# Mutating a minibinder against a gamma-glutamylcyclotransferase family protein

The target is a gamma-glutamylcyclotransferase family protein from Flavobacteriaceae, or possibly one domain of it. Its site is formed mostly by helices and loops bearing aromatic and charged side chains.

Target: MLMLDYLFVYGTLLKNFDSYMSKFLEKNAEFVSEGYFYGKLYEVSWYPGAVLSTNETEKVYGHIFKIKNEAKTFKILDDYEGIVETAEHPNEYTRVLIDAFLSNNTTIKSWVYVYNFKTTNLKRILSGNYLKQ

Starting binder, 92 residues: QEEEEFEEETFNEEQIKEFLRRLKELGPKNAIRILLRRLAKAHPLTDEEMKKILEVIKKIFGEEEAEEAYIELLEAVKKQRAFLAEFEEEEQ

Predicted complex (target, then binder):
Amino acid sequence: MLMLDYLFVYGTLLKNFDSYMSKFLEKNAEFVSEGYFYGKLYEVSWYPGAVLSTNETEKVYGHIFKIKNEAKTFKILDDYEGIVETAEHPNEYTRVLIDAFLSNNTTIKSWVYVYNFKTTNLKRILSGNYLKQ
Amino acid sequence: QEEEEFEEETFNEEQIKEFLRRLKELGPKNAIRILLRRLAKAHPLTDEEMKKILEVIKKIFGEEEAEEAYIELLEAVKKQRAFLAEFEEEEQ
């Protein structure tokens, strides 16, 4: 795959209870742009979760980073997000590729952690923007 | 009743209870595993925070689950310390 080293972050995933992971990301990634992808944003608990959508009116806003040392860095991020390859139970998040729409109106392929459990009882964040609720 | 705005500042007992109730259908092991991973990887947990978390787990799921959670919590903290050590080694 060509450019598989971008990561879309859509809220407090980097800062929620994790000053160490925020510093880790700052040292292992470079900010690229603000942007969005097509999805729905939910309040999971003290942290948000997004799911994908084919409805172009449903957007999740956030920041795109270019990851350094992507194999090592994503292994650490996956572990942080609780993605365990040998788990007997489903993981809370999974990492998928999406089209990210940058503030300059270009599109890039980006990884994003999407919520993998039921959202039926979660509060929808209709703005799609966790940072500006 | 007062509500604090900053989620990142602290988690509280009520947030943990609601979190575990919401995930209870996944079974206590999976709900606790997800909770502990979130808490331990978010920041270094103090002994007092760990005691509070385990008391909530014991109240909701019972003493056996709290004992298993203690072991998982220690493992999560060990993983976090190993990560930090590796991270600091790369900076030097």
């Amino acid at each position: 795959m060509l450019m598989l080293d971008y990561l879309f972050v859509y809220g407090t995933l980097l800062k929620n209870f994790d000053s160490y992971m925020s510093k880790f990301l700052e040292k292992n990634a470079e900010f690229v742009s603000e942007g969005y992808f097509y999805g729905k944003l939910y309040e999971v608990s003290w942290y948000p979760g997004a799911v994908l959508s084919t409805n172009e009116t449903e957007k999740v806003y956030g920041h795109i980073f270019k990851i350094k040392n992507e194999a090592k860095t994503f292994k650490i991020l996956d572990d942080y997000e609780g993605i365990v390859e040998t788990a007997e139970h489903p993981n809370e998040y999974t990492r998928v590729l999406i089209d990210a729409f940058l503030s300059n109106n270009t599109t890039i392929k980006s990884w994003v952690y999407v919520y993998n459990f039921k959202t039926t009882n979660l509060k929808r964040i209709l703005s799609g923007n966790y940072l500006k609720q | 009743q007062e509500e604090e705005e900053f989620e990142e500042e602290t988690f509280n007992e009520e947030q943990i209870k609601e979190f575990l109730r919401r995930l209870k259908e996944l079974g206590p092991k999976n709900a606790i595993r997800i909770l502990l991973r979130r808490l331990a990887k978010a920041h270094p947990l103090t002994d007092e925070e760990m005691k509070k978390i385990l008391e909530v787990i014991k109240k909701i799921f019972g003493e056996e689950e709290a004992e298993e959670a203690y072991i998982e919590l220690l493992e999560a903290v060990k993983k976090q310390r190993a990560f930090l050590a590796e991270f600091e080694e790369e900076e030097q």

All structures and binding changes here are computed predictions, unconfirmed by experiment. Each round mutates the incumbent, the best binder so far, and is judged against it. Residues belong to the binder unless assigned to the target.

## Round 1: tyrosine in place of Phe11, arginine in place of Leu84

The pair leaves predicted binding about level, so the start remains the incumbent. Tyr11, in a loop, lies against target Trp46, and Arg84, in helix 4, against target Tyr20. The starting design cannot be placed reliably on the target, so there are no earlier contacts to compare.

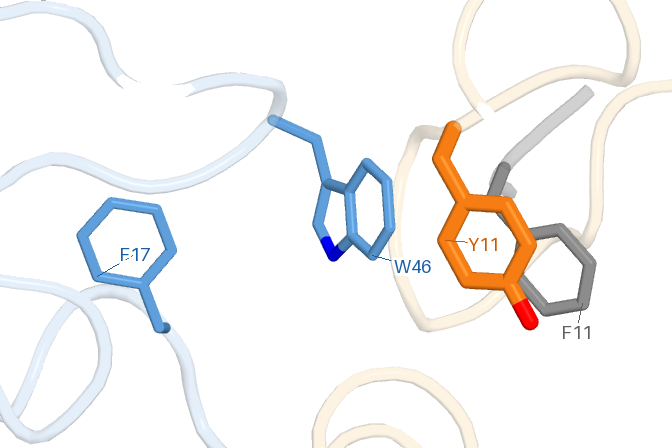
Tyrosine in place of Phe11, with target Phe17 and Trp46; close-ups show the old side chain gray, the new orange and target residues blue. Each close-up shows one of several predicted models, with close polar atoms joined by dashes; the text follows the consensus of the predictions, so the two can differ.

## Round 2: leucine in place of Phe19

This helix 1 mutation is predicted to boost binding and is carried forward. Leu19 nestles against target Trp46 and Tyr47. A smaller, branched hydrophobic group may fit these rings more easily, though the uncertain starting pose leaves that an inference.

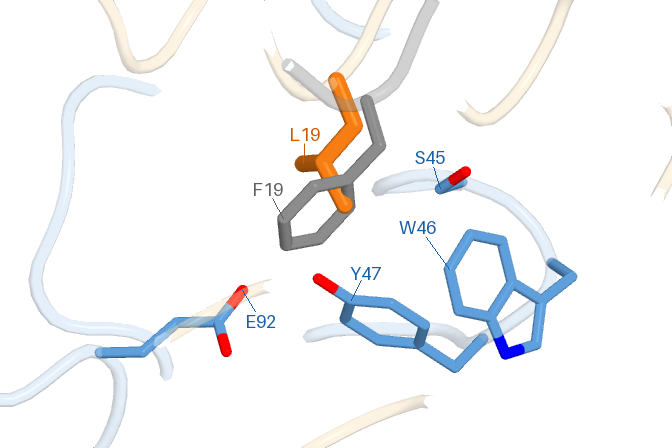
Leucine in place of Phe19, with target Ser45, Trp46, Tyr47 and Glu92.

## Round 3: valine in place of Arg22, serine in place of Asn30

The variant is expected to be a weaker binder and is dropped. In helix 1, valine keeps Arg22's contact with target Leu122 but cannot replace its hydrogen bond to the backbone of target Val44. In helix 2, serine only grazes target Pro90, where Asn30 rested. Arg37 also loses its bond to the backbone of target Asp79. Either mutation could be responsible.

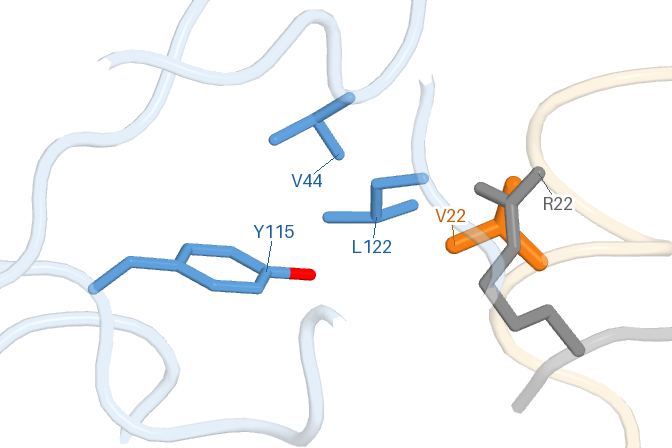
Valine in place of Arg22, with target Val44, Tyr115 and Leu122.

## Round 4: aspartate in place of Pro44

Predicted binding hardly moves, and the incumbent stays. Neither residue at this loop position makes lasting contact with the target. Phe87 and Glu91 lose touch with target Lys27 at no evident cost.

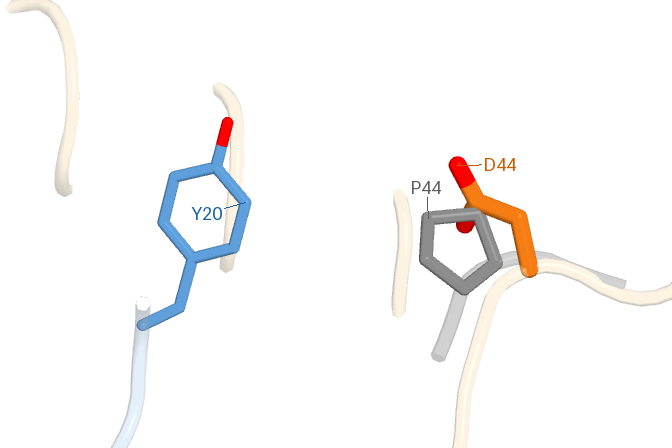
Aspartate in place of Pro44, with target Tyr20.

## Round 5: lysine in place of Gln15, arginine in place of Lys41

The score is essentially unchanged, and neither is kept. Position 15, in helix 1, trades packing on target Trp46 for a salt bridge to target Glu43 and a backbone hydrogen bond with target Ser45. In helix 2, Arg41 retains lysine's contacts with target Tyr80 and also engages target Asp79. Losses at Asn30 and Arg37 may offset these additions.

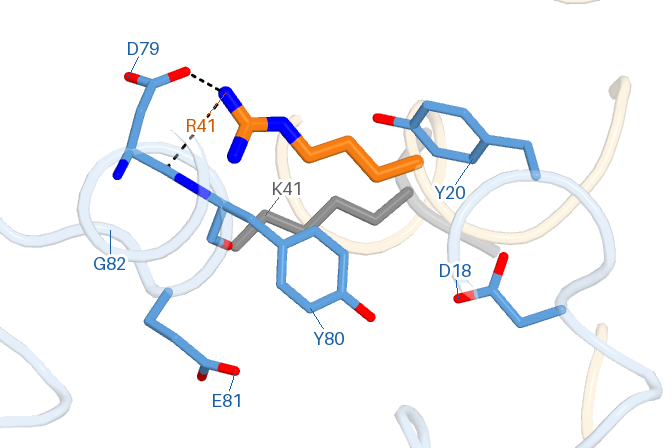
Arginine in place of Lys41, with target Tyr20, Asp79, Tyr80 and Glu81.

## Round 6: threonine in place of His43, lysine in place of Glu91

This variant ties with the incumbent by the score and is set aside. Loop residue 43 gives up a faint contact with target Tyr20. Reversing the charge at 91, in helix 4, removes packing and a salt bridge with target Lys27, again suggesting that this pairing matters little.

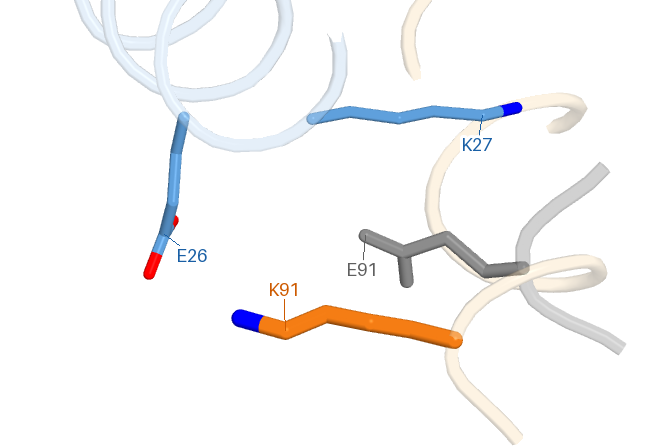
Lysine in place of Glu91, with target Glu26 and Lys27.

## Round 7: alanine in place of Arg22

Alanine is predicted to diminish binding, so arginine stays. The hydrogen bond to target Val44 and the packing on target Leu122 both vanish, and a new salt bridge from Glu25 to target Lys118 does not compensate. Valine also lacked that hydrogen bond, suggesting that arginine's long reach and polar tip matter here.

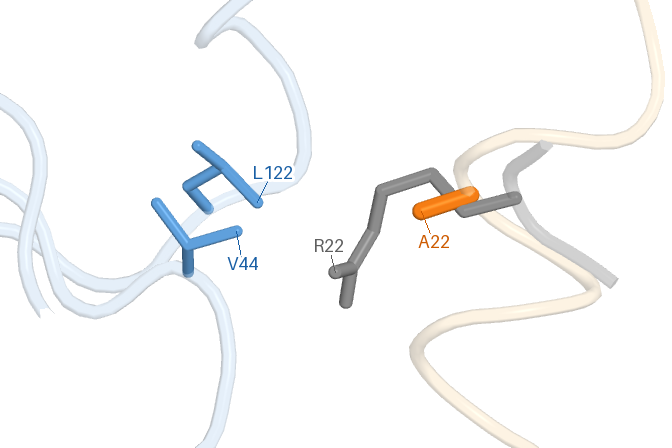
Alanine in place of Arg22, with target Val44 and Leu122.

## Round 8: glutamine in place of Arg38

This design is expected to be a much stronger binder and becomes the incumbent. Arg38, in helix 2, lay against target Trp46, Tyr47 and Tyr93 and formed salt bridges with target Glu81 and Glu92. Glutamine keeps the Trp46 and Tyr47 packing and hydrogen-bonds to Glu92, while Lys41 takes up a salt bridge to Glu81. Burying a charge costs favorable interactions with water, so a shorter, neutral amide may suit this aromatic setting better.

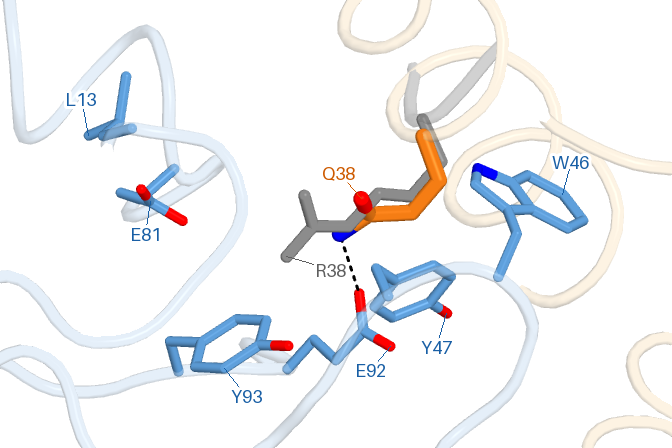
Glutamine in place of Arg38, with target Trp46, Tyr47, Glu81, Glu92 and Tyr93.

## Round 9: asparagine in place of Lys41

No clear change in binding is predicted, and lysine stays. Asparagine still leans on target Tyr80, but exchanges the salt bridge to target Glu81 for hydrogen bonds to target Tyr20 and the Tyr80 backbone. Arg37 now engages Glu81, and Arg33 bonds to target His89. The trade appears even.

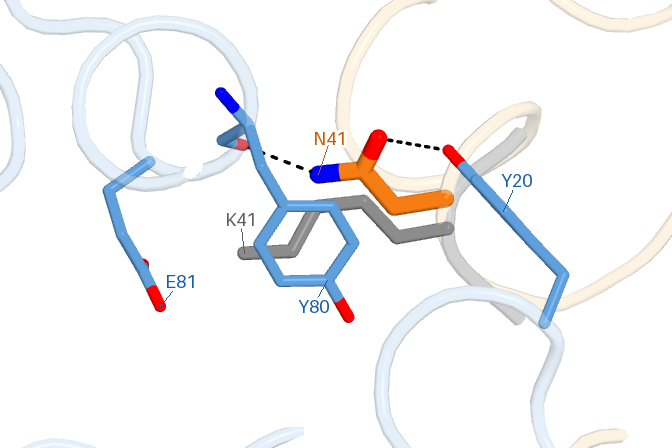
Asparagine in place of Lys41, with target Tyr20, Tyr80 and Glu81.

## Round 10: serine in place of Asn12

The score is level and the incumbent holds. This loop position has no persistent target contact with either side chain, although Arg33 gains a hydrogen bond to target His89.

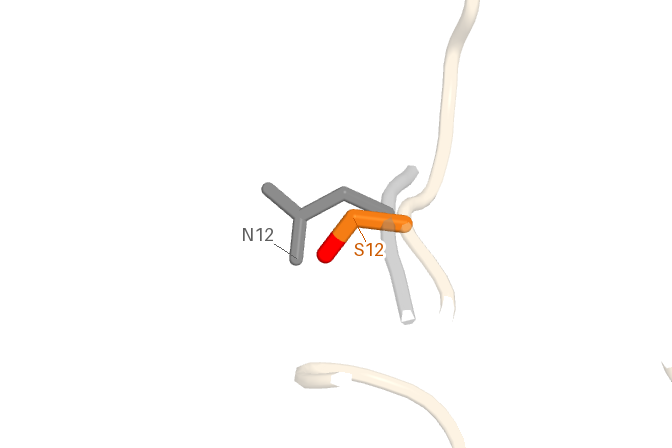
Serine in place of Asn12, with no target residue near enough to draw.

## Round 11: aspartate in place of Glu91

Expected binding is much the same, so glutamate remains. In this incumbent it only brushes target Lys27, and the shorter aspartate makes no stable contact. There seems little to lose here.

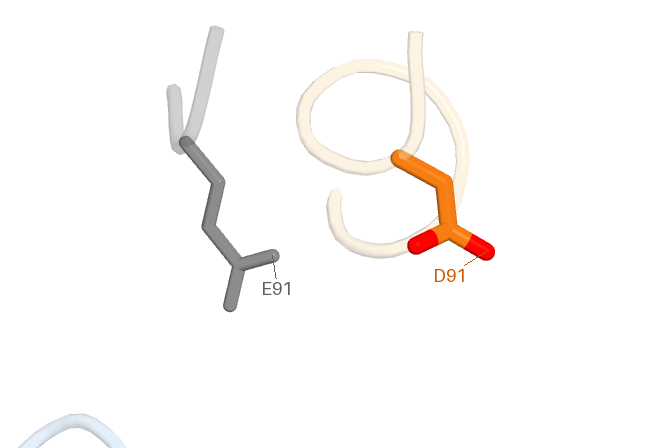
Aspartate in place of Glu91, with the old binder overlaid on the new pose and no target residue near enough to draw.

## Round 12: asparagine in place of Leu26, alanine in place of Leu39

The pair is neutral by the score and is not adopted. Position 26, in helix 1, keeps target Phe117 but loses target Pro90. In helix 2, alanine scarcely reaches target Trp46, which leucine lay against. New backbone hydrogen bonds, between Asn30 and target Pro90 and between Gln38 and target Trp46, may balance the lost packing.

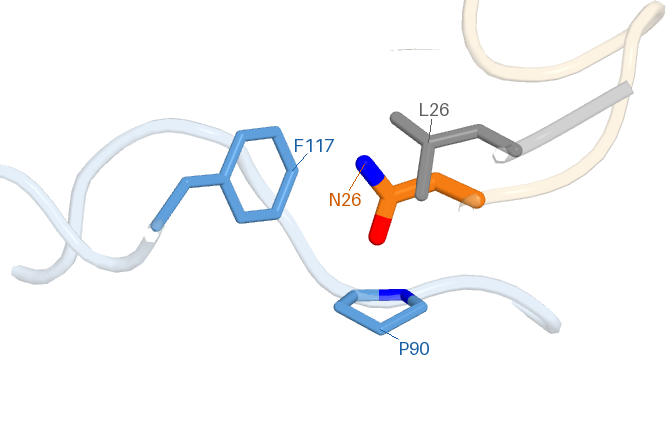
Asparagine in place of Leu26, with target Pro90 and Phe117.

## Round 13: phenylalanine in place of Leu39

Phenylalanine is inferior by the score and is discarded. Both side chains rest on target Trp46, so the contacts do not explain the drop. The rigid ring may simply be too bulky.

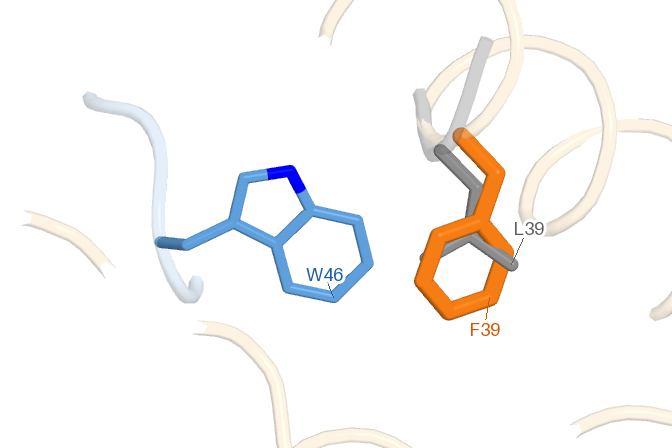
Phenylalanine in place of Leu39, with target Trp46.

## Round 14: methionine in place of Phe83

Predicted binding holds steady, and the mutation is not kept. In helix 4, the flexible methionine only skims target Ile76, where the ring had packed, suggesting that this contact is dispensable.

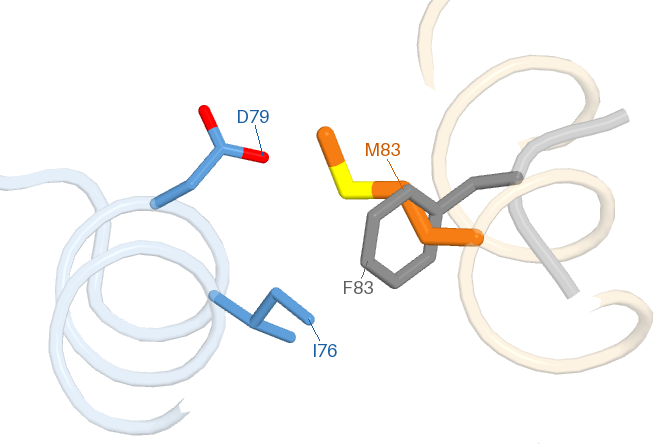
Methionine in place of Phe83, with target Ile76 and Asp79.

## Round 15: methionine in place of Phe83, tryptophan in place of Glu90

The score again shows no real difference, leaving the incumbent in place. Position 83 shifts from target Ile76 to target Tyr20, which Gln80 leaves. Trp90, also in helix 4, meets target Phe24, whereas glutamate had no regular partner. The added aromatic contact brings no net predicted gain.

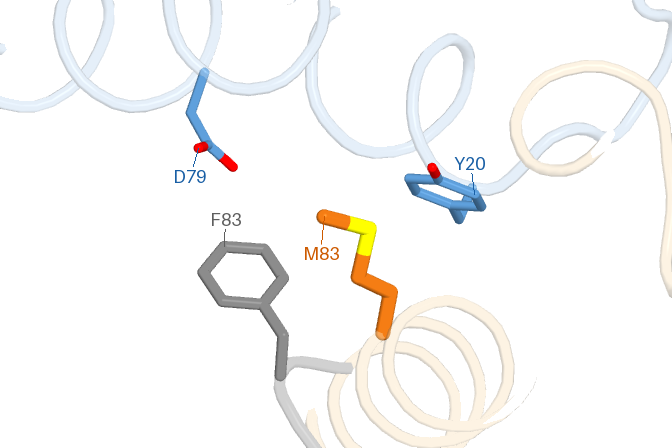
Methionine in place of Phe83, with target Tyr20 and Asp79 and the old binder overlaid on the new pose.

## Round 16: alanine in place of Leu39, asparagine in place of Lys41

Together these are predicted to boost binding, and both are carried forward. Ala39 largely withdraws from target Trp46. Asn41 again swaps the salt bridge to target Glu81 for hydrogen bonds to target Tyr20 and the backbone of target Tyr80, while Arg33 and Arg37 gain bonds to target His89 and Glu81.

Asn41 alone was neutral, as was Ala39 alongside Asn26, so the credit belongs to the pair. Less bulk at 39 may let helix 2 settle into these polar contacts.

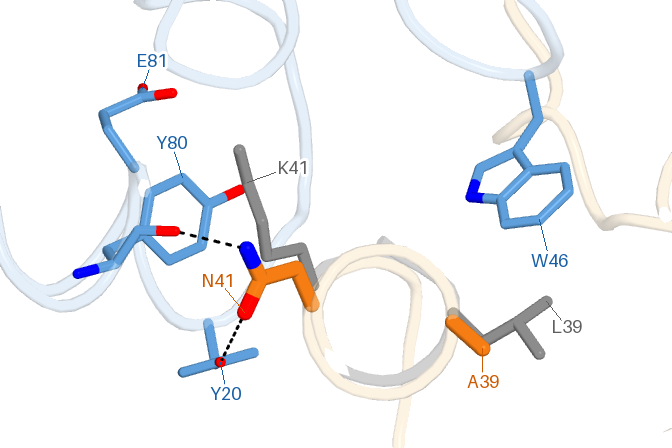
Alanine in place of Leu39 and asparagine in place of Lys41, with target Tyr20, Trp46, Tyr80 and Glu81.

## Round 17: asparagine in place of Leu26

Binding is expected to be about equal, and leucine stays. Asparagine holds target Phe117 but releases target Pro90. Asn30 bonds to that proline's backbone and takes over from Arg33 against target His89, an apparently even exchange.

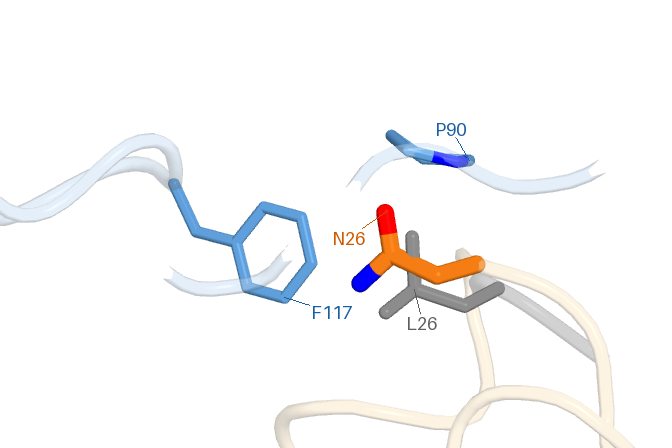
Asparagine in place of Leu26, with target Pro90 and Phe117.

## The resulting design

The best design comes from round 16 and carries Leu19, Gln38, Ala39 and Asn41. It is far superior to the start by the score, and its interface is modelled with confidence.

Final binder: QEEEEFEEETFNEEQIKELLRRLKELGPKNAIRILLRQAANAHPLTDEEMKKILEVIKKIFGEEEAEEAYIELLEAVKKQRAFLAEFEEEEQ

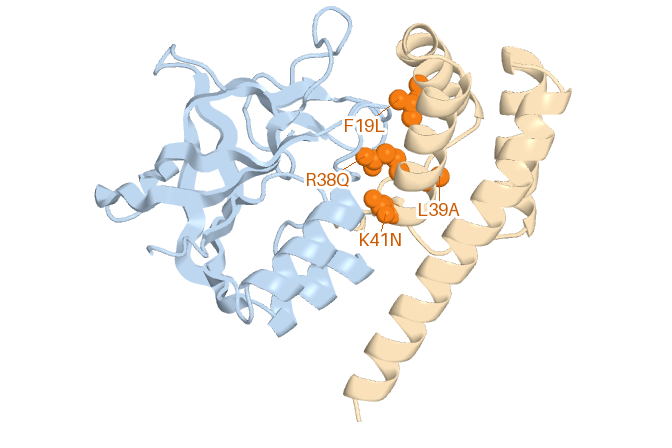
The final complex, with the target pale blue, the binder pale orange and side chains that differ from the start as orange spheres.

## What this target wants

The predictions favor close packing around target Trp46, supplied by Phe11, Gln15, Leu19, Leu35 and Gln38. They prefer leucine to phenylalanine at 19 and, most strongly, a neutral amide to arginine at 38, where it also hydrogen-bonds to target Glu92.

They favor long, polar Arg22, which reaches the backbone of target Val44, and small Ala39 paired with Asn41, which bonds to target Tyr20 and Tyr80. Arg33 and Arg37, never mutated, add hydrogen bonds around target His89 and Glu81.

Hydrophobic side chains complete the modelled interface: Leu23, Leu26 and Ile34 on target Phe117, and Phe83, Leu84 and Phe87 on the target helix bearing Tyr20 and Phe24. Positions 26 and 83 tolerate the replacements tried, as do the peripheral 12, 43, 44 and 91.

The predictions discourage shortening Arg22, placing phenylalanine at 19 or 39, and assuming that more salt bridges make a better design.